The target, a DUF2442 domain-containing protein from Bacteroidota: MEIEVKKVWFADDHIFIQTVSGEERSHPLKWFPKLLNASIDERESYELSPFGIHWEKLDEDLSFEGFFS

The starting antibody Fv: VH: EVQLVQSGAEVKKPGSSVKVSCKASGGTFKLDKFSWVRQAPGQGLEWMGGIIPIFGNANYAQKFQGRVTITADESTSTAYMELSSLRSEDTAVYYCARLAIFRIGKSGHGVSWGQGTLVTVSS VL: NFMLTQPHSVSESPGKTVTISCTRSSGSIDSPGVYWYQQRPGSAPTTVIYRGINRPSGVPDRFSGSIDSSSNSASLTISGLKTEDEADYYCQSSDSGERYSVFGGGTKLTVL

Folding the sequences together gives this model.
């Protein structure tokens, strides 16, 4: 499964992704307490890999595949 | 990191039911996929079904539909598999297995396996 | 649903390389990817490859996975074979909705 993510953002207590094809998916932030309780700067300090979104300082990693489950 | 501890071995009579537990530690229980896999003596691995606790619904292999019930208890971080109308061919080791769906580890994580539970069905 | 076909057995000498195939009968082998498990006699399975090509922490780099879309198959390759690699190996894949999973029949690896 290949998911190319164009954009990641936070709104309405959710984390969103948008694929290059334009699909949008989200998860409630309350599923991920480390993200829920993080500052705006901490949430925005992530790296993308082919498989997901990675927050080194928060020790949190979300899979792209999980957004489409 | 994630550890799965299953309930002990059981001996059952044909026609009865068995319920096997799988207690998870580590990970985020409600967000993980828990599968049940059995292995009859000398045979391969056979997927029975699975559940993601936050969604509540289980999916079952066609072969077991109607005889298996898979549930999860978030308060105890324990998954359960109940197999009814037992027959001698249900004699097997029953494994629980856990896969992270929404989170992925820094080095990547495989499936975690419980130690297995032997269920023997005999008259 | 689909089937995953593996050879029943393979053997090779210590230090050599072996490849175990896993062919999917319908639907794509690429999605959602393939898992490989090692099971030694009397033990629970352990994961050696997840989602096609990834190794869990602690699995030696002499274990590698690959996908061949043209033959709709996955492969587990073990180089530098050791006697401790003697085990049964299973592949697993799921349907596109990840509602159902299937195991291959398993491959017995003998290290002679």
């Amino acid at each position: 499964m290949e998911i190319e993510v164009k954009k990641v953002w936070f709104a309405d207590d959710h984390i969103f992704i948008q694929t290059v094809s334009g699909e949008e998916r989200s998860h409630p932030l309350k599923w991920f307490p480390k993200l829920l309780n993080a500052s705006i700067d901490e949430r925005e300090s992530y790296e993308l890999s082919p498989f997901g979104i990675h927050w080194e300082k928060l020790d949190e990693d979300l899979s792209f595949e999980g957004f489409f489950s | 990191e994630v550890q799965l501890v299953q309930s002990g071995a059981e001996v059952k009579k044909p026609g009865s039911s068995v319920k096997v537990s799988c207690k998870a530690s580590g990970g985020t229980f409600k967000l993980d996929k828990f599968s049940w896999v059995r292995q009859a003596p000398g045979q391969g691995l056979e997927w029975m079904g699975g559940i993601i606790p936050i969604f509540g619904n289980a999916n079952y292999a066609q072969k077991f539909q109607g005889r298996v019930t898979i549930t999860a208890d978030e308060s105890t971080s324990t998954a359960y598999m109940e197999l009814s109308s037992l027959r001698s061919e249900d004699t097997a080791v029953y494994y629980c297995a856990r896969l992270a769906i929404f989170r992925i580890g820094k080095s990547g994580h495989g499936v975690s396996w419980g130690q297995g539970t032997l269920v023997t069905v005999s008259s | 649903n689909f089937m995953l076909t593996q050879p029943h057995s393979v053997s090779e000498s210590p230090g050599k390389t072996v490849t175990i195939s896993c062919t999917r009968s319908s639907g794509s082998i690429d999605s959602p990817g393939v898992y490989w498990y090692q099971q030694r006699p009397g033990s629970a399975p352990t994961t050696v490859i997840y989602r096609g090509i990834n190794r869990p922490s602690g699995v030696p780099d002499r274990f590698s996975g690959s996908i061949d879309s043209s033959s709709n198959s996955a492969s587990l390759t073990i180089s530098g074979l050791k006697t401790e690699d003697e085990a049964d190996y299973y592949c697993q894949s799921s349907d596109s909705g990840e509602r159902y999973s299937v195991f291959g029949g398993g491959t017995k690896l003998t290290v002679l």

Binder residues carry H: (heavy chain) or L: (light chain), and target residues have no prefix. Numbering runs sequentially along each chain rather than following an antibody scheme.

The site combines an aromatic patch (His27, Trp31, Phe32) with an acidic stretch (Asp59, Glu60, Asp61) that leads to Ser63 and Glu65. Initially, the heavy CDR loops meet the aromatics, CDR-H3 follows the acidic stretch, and the light chain approaches Met1 and Glu65. All structures, and every gain, loss or tie in binding, are computed rather than measured. Each candidate is compared with the reference, the best design so far.

## Candidate 1

Problem: What does H:Leu31Val do in CDR-H1?

Solution: It is predicted to weaken binding and is dropped. Leucine rests against Trp31 and Phe32, whereas valine cannot be placed reliably. The shorter side chain may not reach those rings.

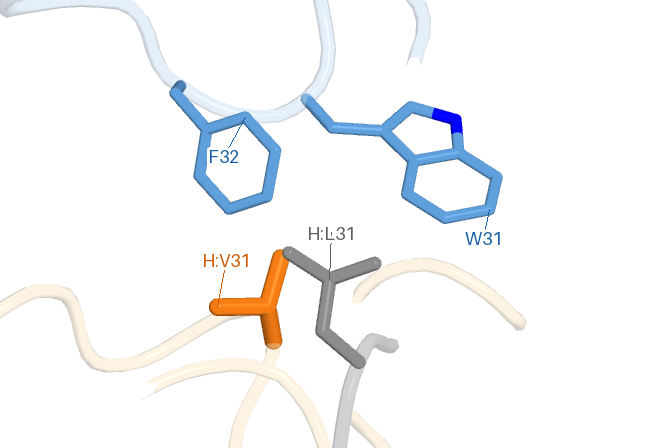
H:Leu31Val, with the old side chain gray, the new one orange, and target residues Trp31 and Phe32 blue. Each close-up shows one of several predicted models, with close polar atoms joined by dashes; the text follows the consensus of the predictions, so the two can differ.

## Candidate 2

Problem: How does H:Phe102Met in CDR-H3 fare with L:Ser31Asn in CDR-L1?

Solution: The pair ranks far worse. H:Phe102 contacts His27, Trp31, Phe32 and Gly66 and forms a backbone hydrogen bond with Ser63, while L:Ser31 only grazes Met1. Neither replacement has a dependable position. The lost ring is the likelier cause, though this pair cannot establish that.

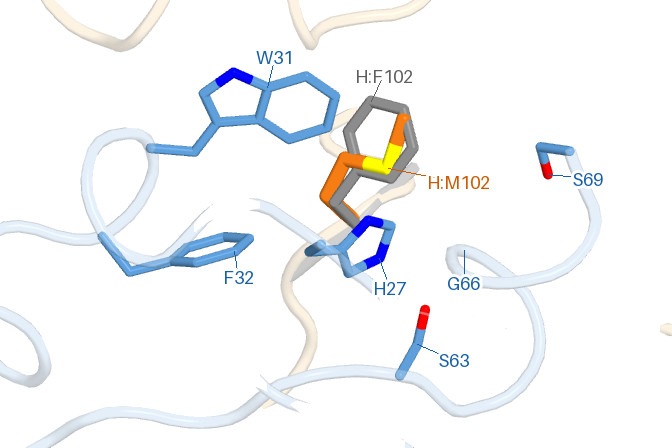
H:Phe102Met with His27, Trp31, Phe32 and Gly66.

## Candidate 3

Problem: What happens with the larger side chain of H:Leu31Phe?

Solution: Computed binding goes down, so leucine stays. No trustworthy arrangement replaces its packing against Trp31 and Phe32. Since valine also loses, shape seems to matter beyond hydrophobicity.

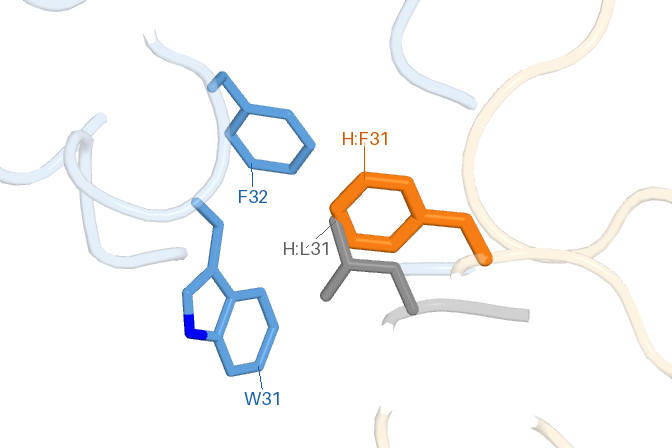
H:Leu31Phe beside Trp31 and Phe32.

## Candidate 4

Problem: H:Phe102Gln exchanges a ring for an amide. What follows?

Solution: This is a far poorer predicted binder, and its geometry is uncertain. A flexible, polar glutamine probably cannot replace the flat hydrophobic surface that phenylalanine offers the aromatic patch.

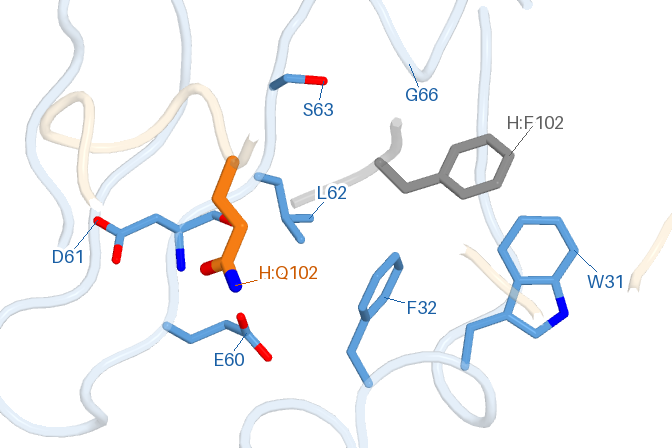
H:Phe102Gln laid onto the reference pose, with Trp31, Phe32, Ser63 and Gly66.

## Candidate 5

Problem: How does H:Phe102Met behave alone?

Solution: It ranks far worse, so this change suffices for a loss like that of candidate 2. Methionine again lacks a reliable placement. Although hydrophobic, it apparently cannot reproduce the ring's packing against His27, Trp31 and Phe32.

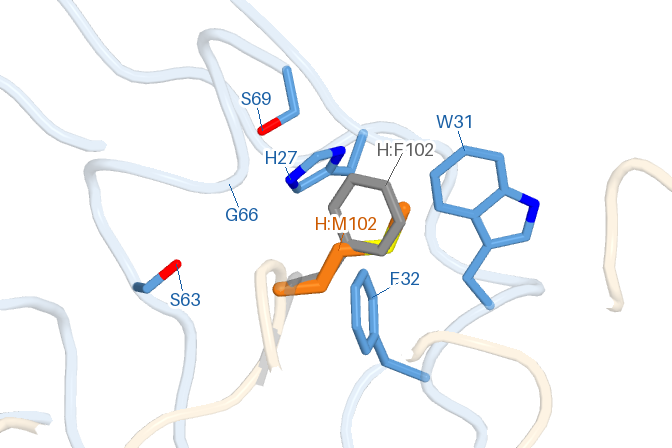
H:Phe102Met with His27, Trp31, Phe32 and Ser63.

## Candidate 6

Problem: What comes of combining H:Ile54Asn in CDR-H2 with H:Phe102Trp?

Solution: Computed binding falls sharply. Both original residues touch Trp31, and neither new one can be located confidently. Tryptophan may be too bulky, or asparagine too polar, but their effects cannot be separated.

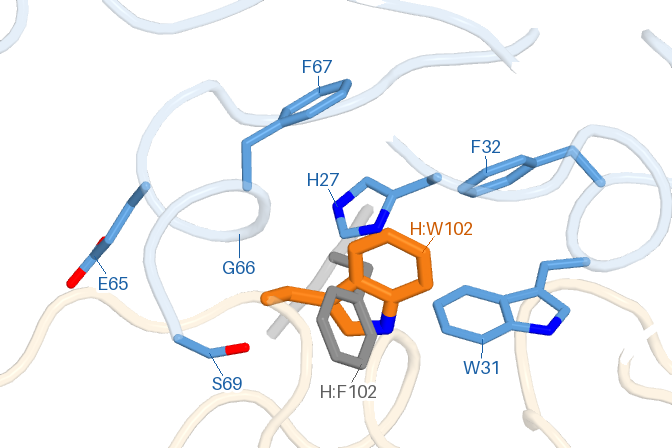
H:Phe102Trp with His27, Trp31, Phe32 and Gly66.

## Candidate 7

Problem: H:Ile54Val and H:Ile101Ser shrink two isoleucines. What is the effect?

Solution: They are predicted to weaken binding greatly. In the reference, H:Ile54 leans on Trp31 and the backbone of H:Ile101 bonds to Ser63. The variant's contacts are unresolved. Serine could make the same backbone bond, so it may instead disturb the shape of CDR-H3.

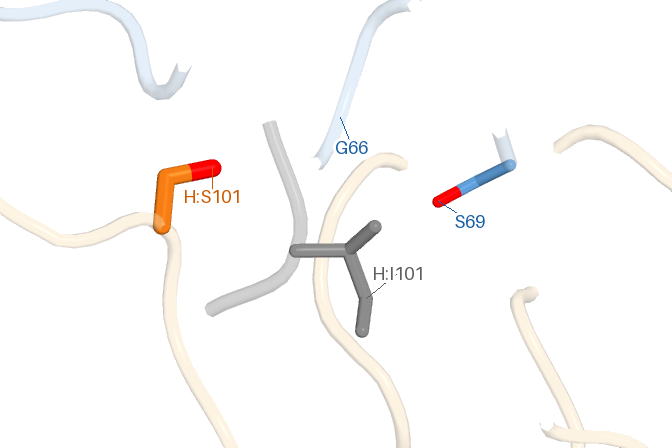
H:Ile101Ser laid onto the reference pose, with Gly66 and Ser69.

## Candidate 8

Problem: What if H:Ile54Val is paired with H:Phe55Glu?

Solution: Computed binding is about unchanged, and the starting design remains the reference. Valine keeps the Trp31 contact, glutamate gives up phenylalanine's contact with that ring, and H:Ile104 picks up Leu62. This tolerance points to H:Ile101Ser as the main liability in candidate 7, without proving it.

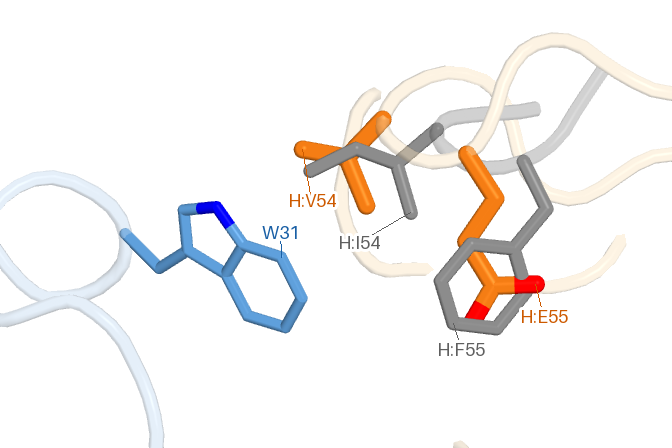
H:Ile54Val and H:Phe55Glu with Trp31.

## Candidate 9

Problem: L:Asn54Gly removes a side chain from CDR-L2. How does it rank?

Solution: It ranks better and becomes the reference. Both residues merely brush Phe51, so local contacts do not explain the gain. Elsewhere, H:Ile104 adds packing with Leu62 and alters its hydrogen bond to Asp61, which also gains a bond with the H:Gly105 backbone. Glycine's flexibility may let the interface settle differently.

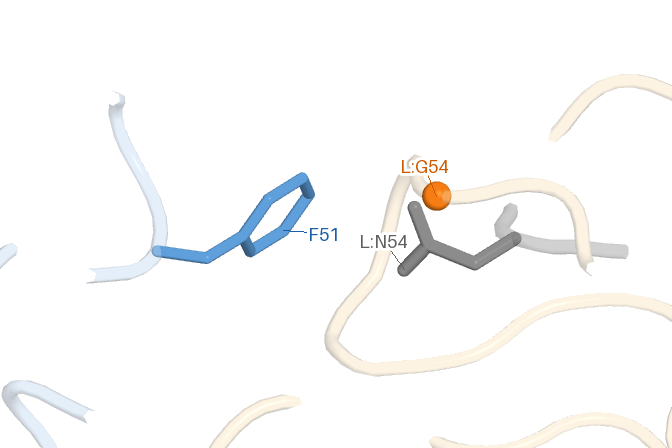
L:Asn54Gly with Phe51.

## Candidate 10

Problem: What do L:Asp30Gln in CDR-L1 and L:Ser96Arg in CDR-L3 do together?

Solution: The candidate ranks about the same, and neither change is kept. Where serine skimmed Phe68, arginine packs against it and forms a salt bridge with Glu23. However, L:Gln30 trades Met1 packing for a faint touch of Glu2, and L:Arg51 loses its salt bridge to Glu65. Gains and losses plausibly cancel.

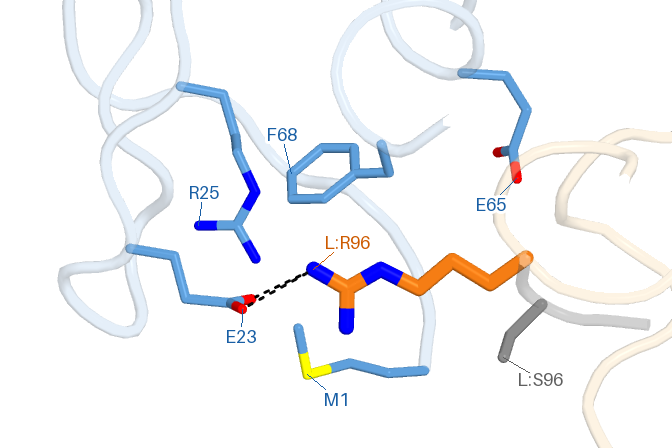
L:Ser96Arg with Glu23, Arg25, Glu65 and Phe68.

## Candidate 11

Problem: How does H:Asn57Arg in CDR-H2 fare with L:Pro32Leu in CDR-L1?

Solution: This is a better predicted binder, and both changes carry forward. Proline hardly reached Glu65, whereas leucine makes hydrophobic contact with Ile3. H:Ile101 and L:Glu98 also gain packing against Glu65. Neither H:Asn57 nor H:Arg57 holds a consistent contact here, making leucine the likelier, though unisolated, contributor.

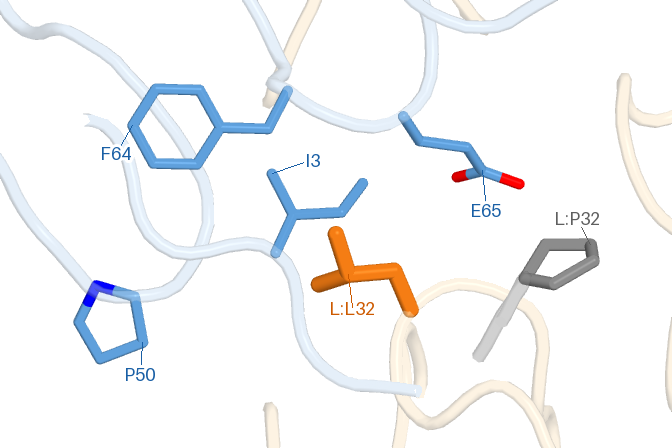
L:Pro32Leu with Ile3, Pro50, Phe64 and Glu65.

## Candidate 12

Problem: H:Leu99Arg in CDR-H3 and L:Ser28Asp in CDR-L1 introduce opposite charges. What results?

Solution: Computed binding goes down, and the reference stands. Arginine turns leucine's marginal contact with Glu65 into a salt bridge, but H:Ile101 and L:Glu98 stop packing there. L:Asp28 loses serine's slight touch of Met1. The new ion pair may not repay the lost packing and the cost of shedding water.

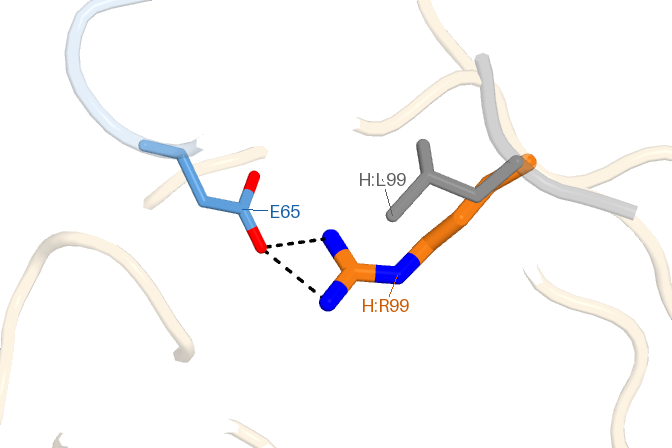
H:Leu99Arg with Glu65.

## Candidate 13

Problem: What happens when CDR-H3 takes H:Arg103Leu and H:Gly105Asn?

Solution: The design ranks far worse. H:Arg103 had touched Phe32 and paired with Glu60, while the H:Gly105 backbone bonded to Asp61. No credible pose emerges for their replacements. Leucine removes a charge suited to this acidic stretch, and asparagine may strain or crowd the loop.

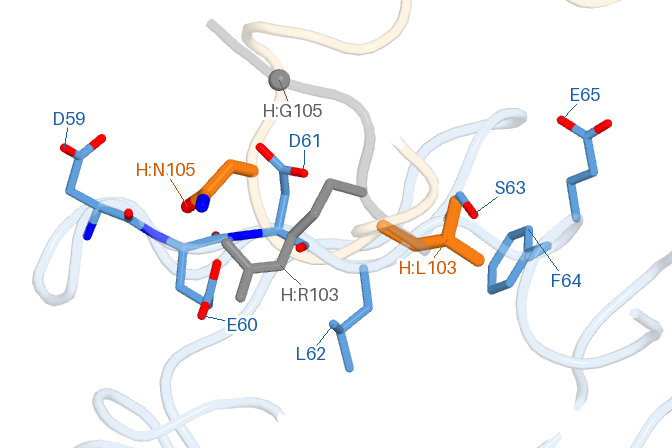
H:Arg103Leu and H:Gly105Asn laid onto the reference pose, with Asp59 through Glu65.

## Candidate 14

Problem: What is the effect of H:Ile54Met with L:Tyr35His in CDR-L1?

Solution: Computed binding drops steeply. Methionine still meets Trp31, but histidine loses tyrosine's hydrogen bond to Glu65, perhaps because it is shorter. H:Ile101 also leaves Glu65, and H:Arg103 leaves Phe32. The missing hydrogen bond is a reasonable suspect, although methionine may contribute.

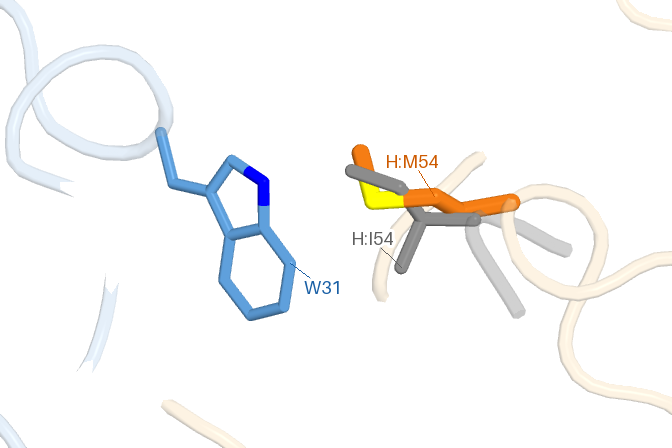
H:Ile54Met with Trp31.

## Candidate 15

Problem: H:Leu31Lys adds a charge to CDR-H1, and L:Glu98Phe removes one from CDR-L3. What follows?

Solution: The pair is predicted to strengthen binding greatly and gives the new reference. L:Glu98 had held a negative charge near Glu65. Phenylalanine removes that likely repulsion, keeps the packing with Glu65 and Ser69, and adds Phe68.

H:Lys31 replaces leucine's packing against Trp31 with a hydrogen bond to its backbone and lies against Phe32. Neither the valine nor the phenylalanine side chain could make that bond. H:Arg103 also gains a salt bridge to Asp59, though some CDR-H3 packing is lost. Either change, or both, could drive the gain.

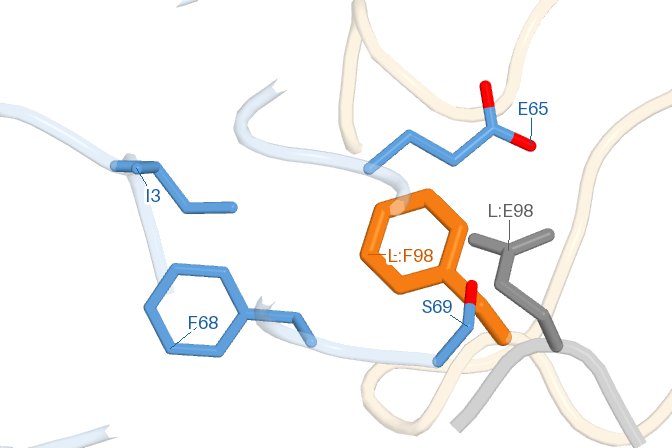
L:Glu98Phe with Ile3, Glu65, Phe68 and Ser69.

## Candidate 16

Problem: H:Phe102Asp with H:Arg103Tyr shifts an aromatic ring along CDR-H3. How does this rank?

Solution: It ranks far worse and is discarded. The reference has phenylalanine against His27, Phe32 and Gly66, and arginine bridging Asp59, Glu60 and Asp61. The new residues' positions are unclear, but displacing the ring and exchanging positive charge for negative near these acids are both plausibly costly.

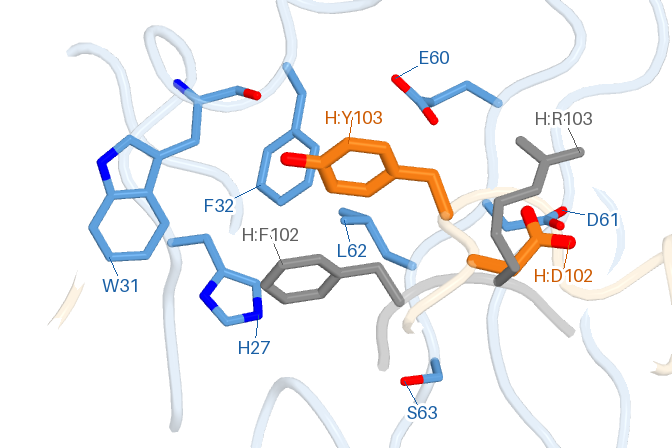
H:Phe102Asp and H:Arg103Tyr laid onto the reference pose, with His27, Trp31, Phe32, Glu60 and Asp61.

## What the predictions favor

The best design is candidate 15, a far better predicted binder than the start. It carries H:Leu31Lys, H:Asn57Arg, L:Pro32Leu, L:Asn54Gly and L:Glu98Phe.

Its sequence: VH: EVQLVQSGAEVKKPGSSVKVSCKASGGTFKKDKFSWVRQAPGQGLEWMGGIIPIFGRANYAQKFQGRVTITADESTSTAYMELSSLRSEDTAVYYCARLAIFRIGKSGHGVSWGQGTLVTVSS VL: NFMLTQPHSVSESPGKTVTISCTRSSGSIDSLGVYWYQQRPGSAPTTVIYRGIGRPSGVPDRFSGSIDSSSNSASLTISGLKTEDEADYYCQSSDSGFRYSVFGGGTKLTVL

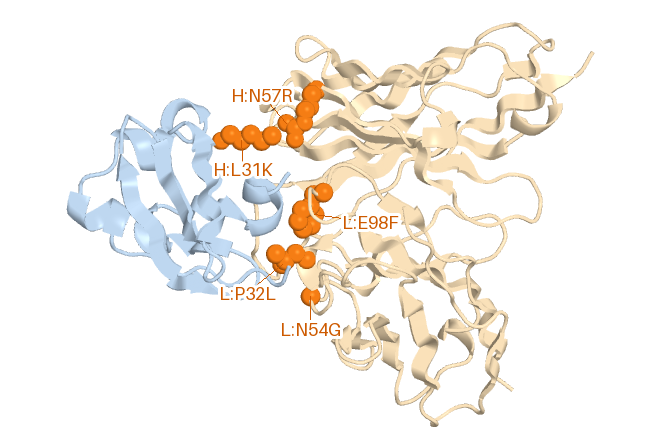
The final complex, with the target pale blue, the binder pale orange and side chains that differ from the start as orange spheres.

The predictions favor an interface centered on CDR-H3: phenylalanine at H:102 for the aromatic patch, arginine at H:103 for the acidic stretch, and isoleucines at H:101 and H:104, which add packing while their backbones bond to Ser63 and Asp61.

Around that core, they favor L:Tyr35 and L:Arg51 as polar partners for Glu65, an uncharged aromatic at L:98, leucine at L:32 against Ile3, a long hydrogen-bond donor at H:31, and glycine at L:54. Many of these preferences rest on paired changes. H:54 and H:55 allow some variation.

The rankings argue against replacing H:Phe102, removing positive charge beside the acidic stretch, placing an acid near Glu65, or adding a salt bridge at the expense of existing packing.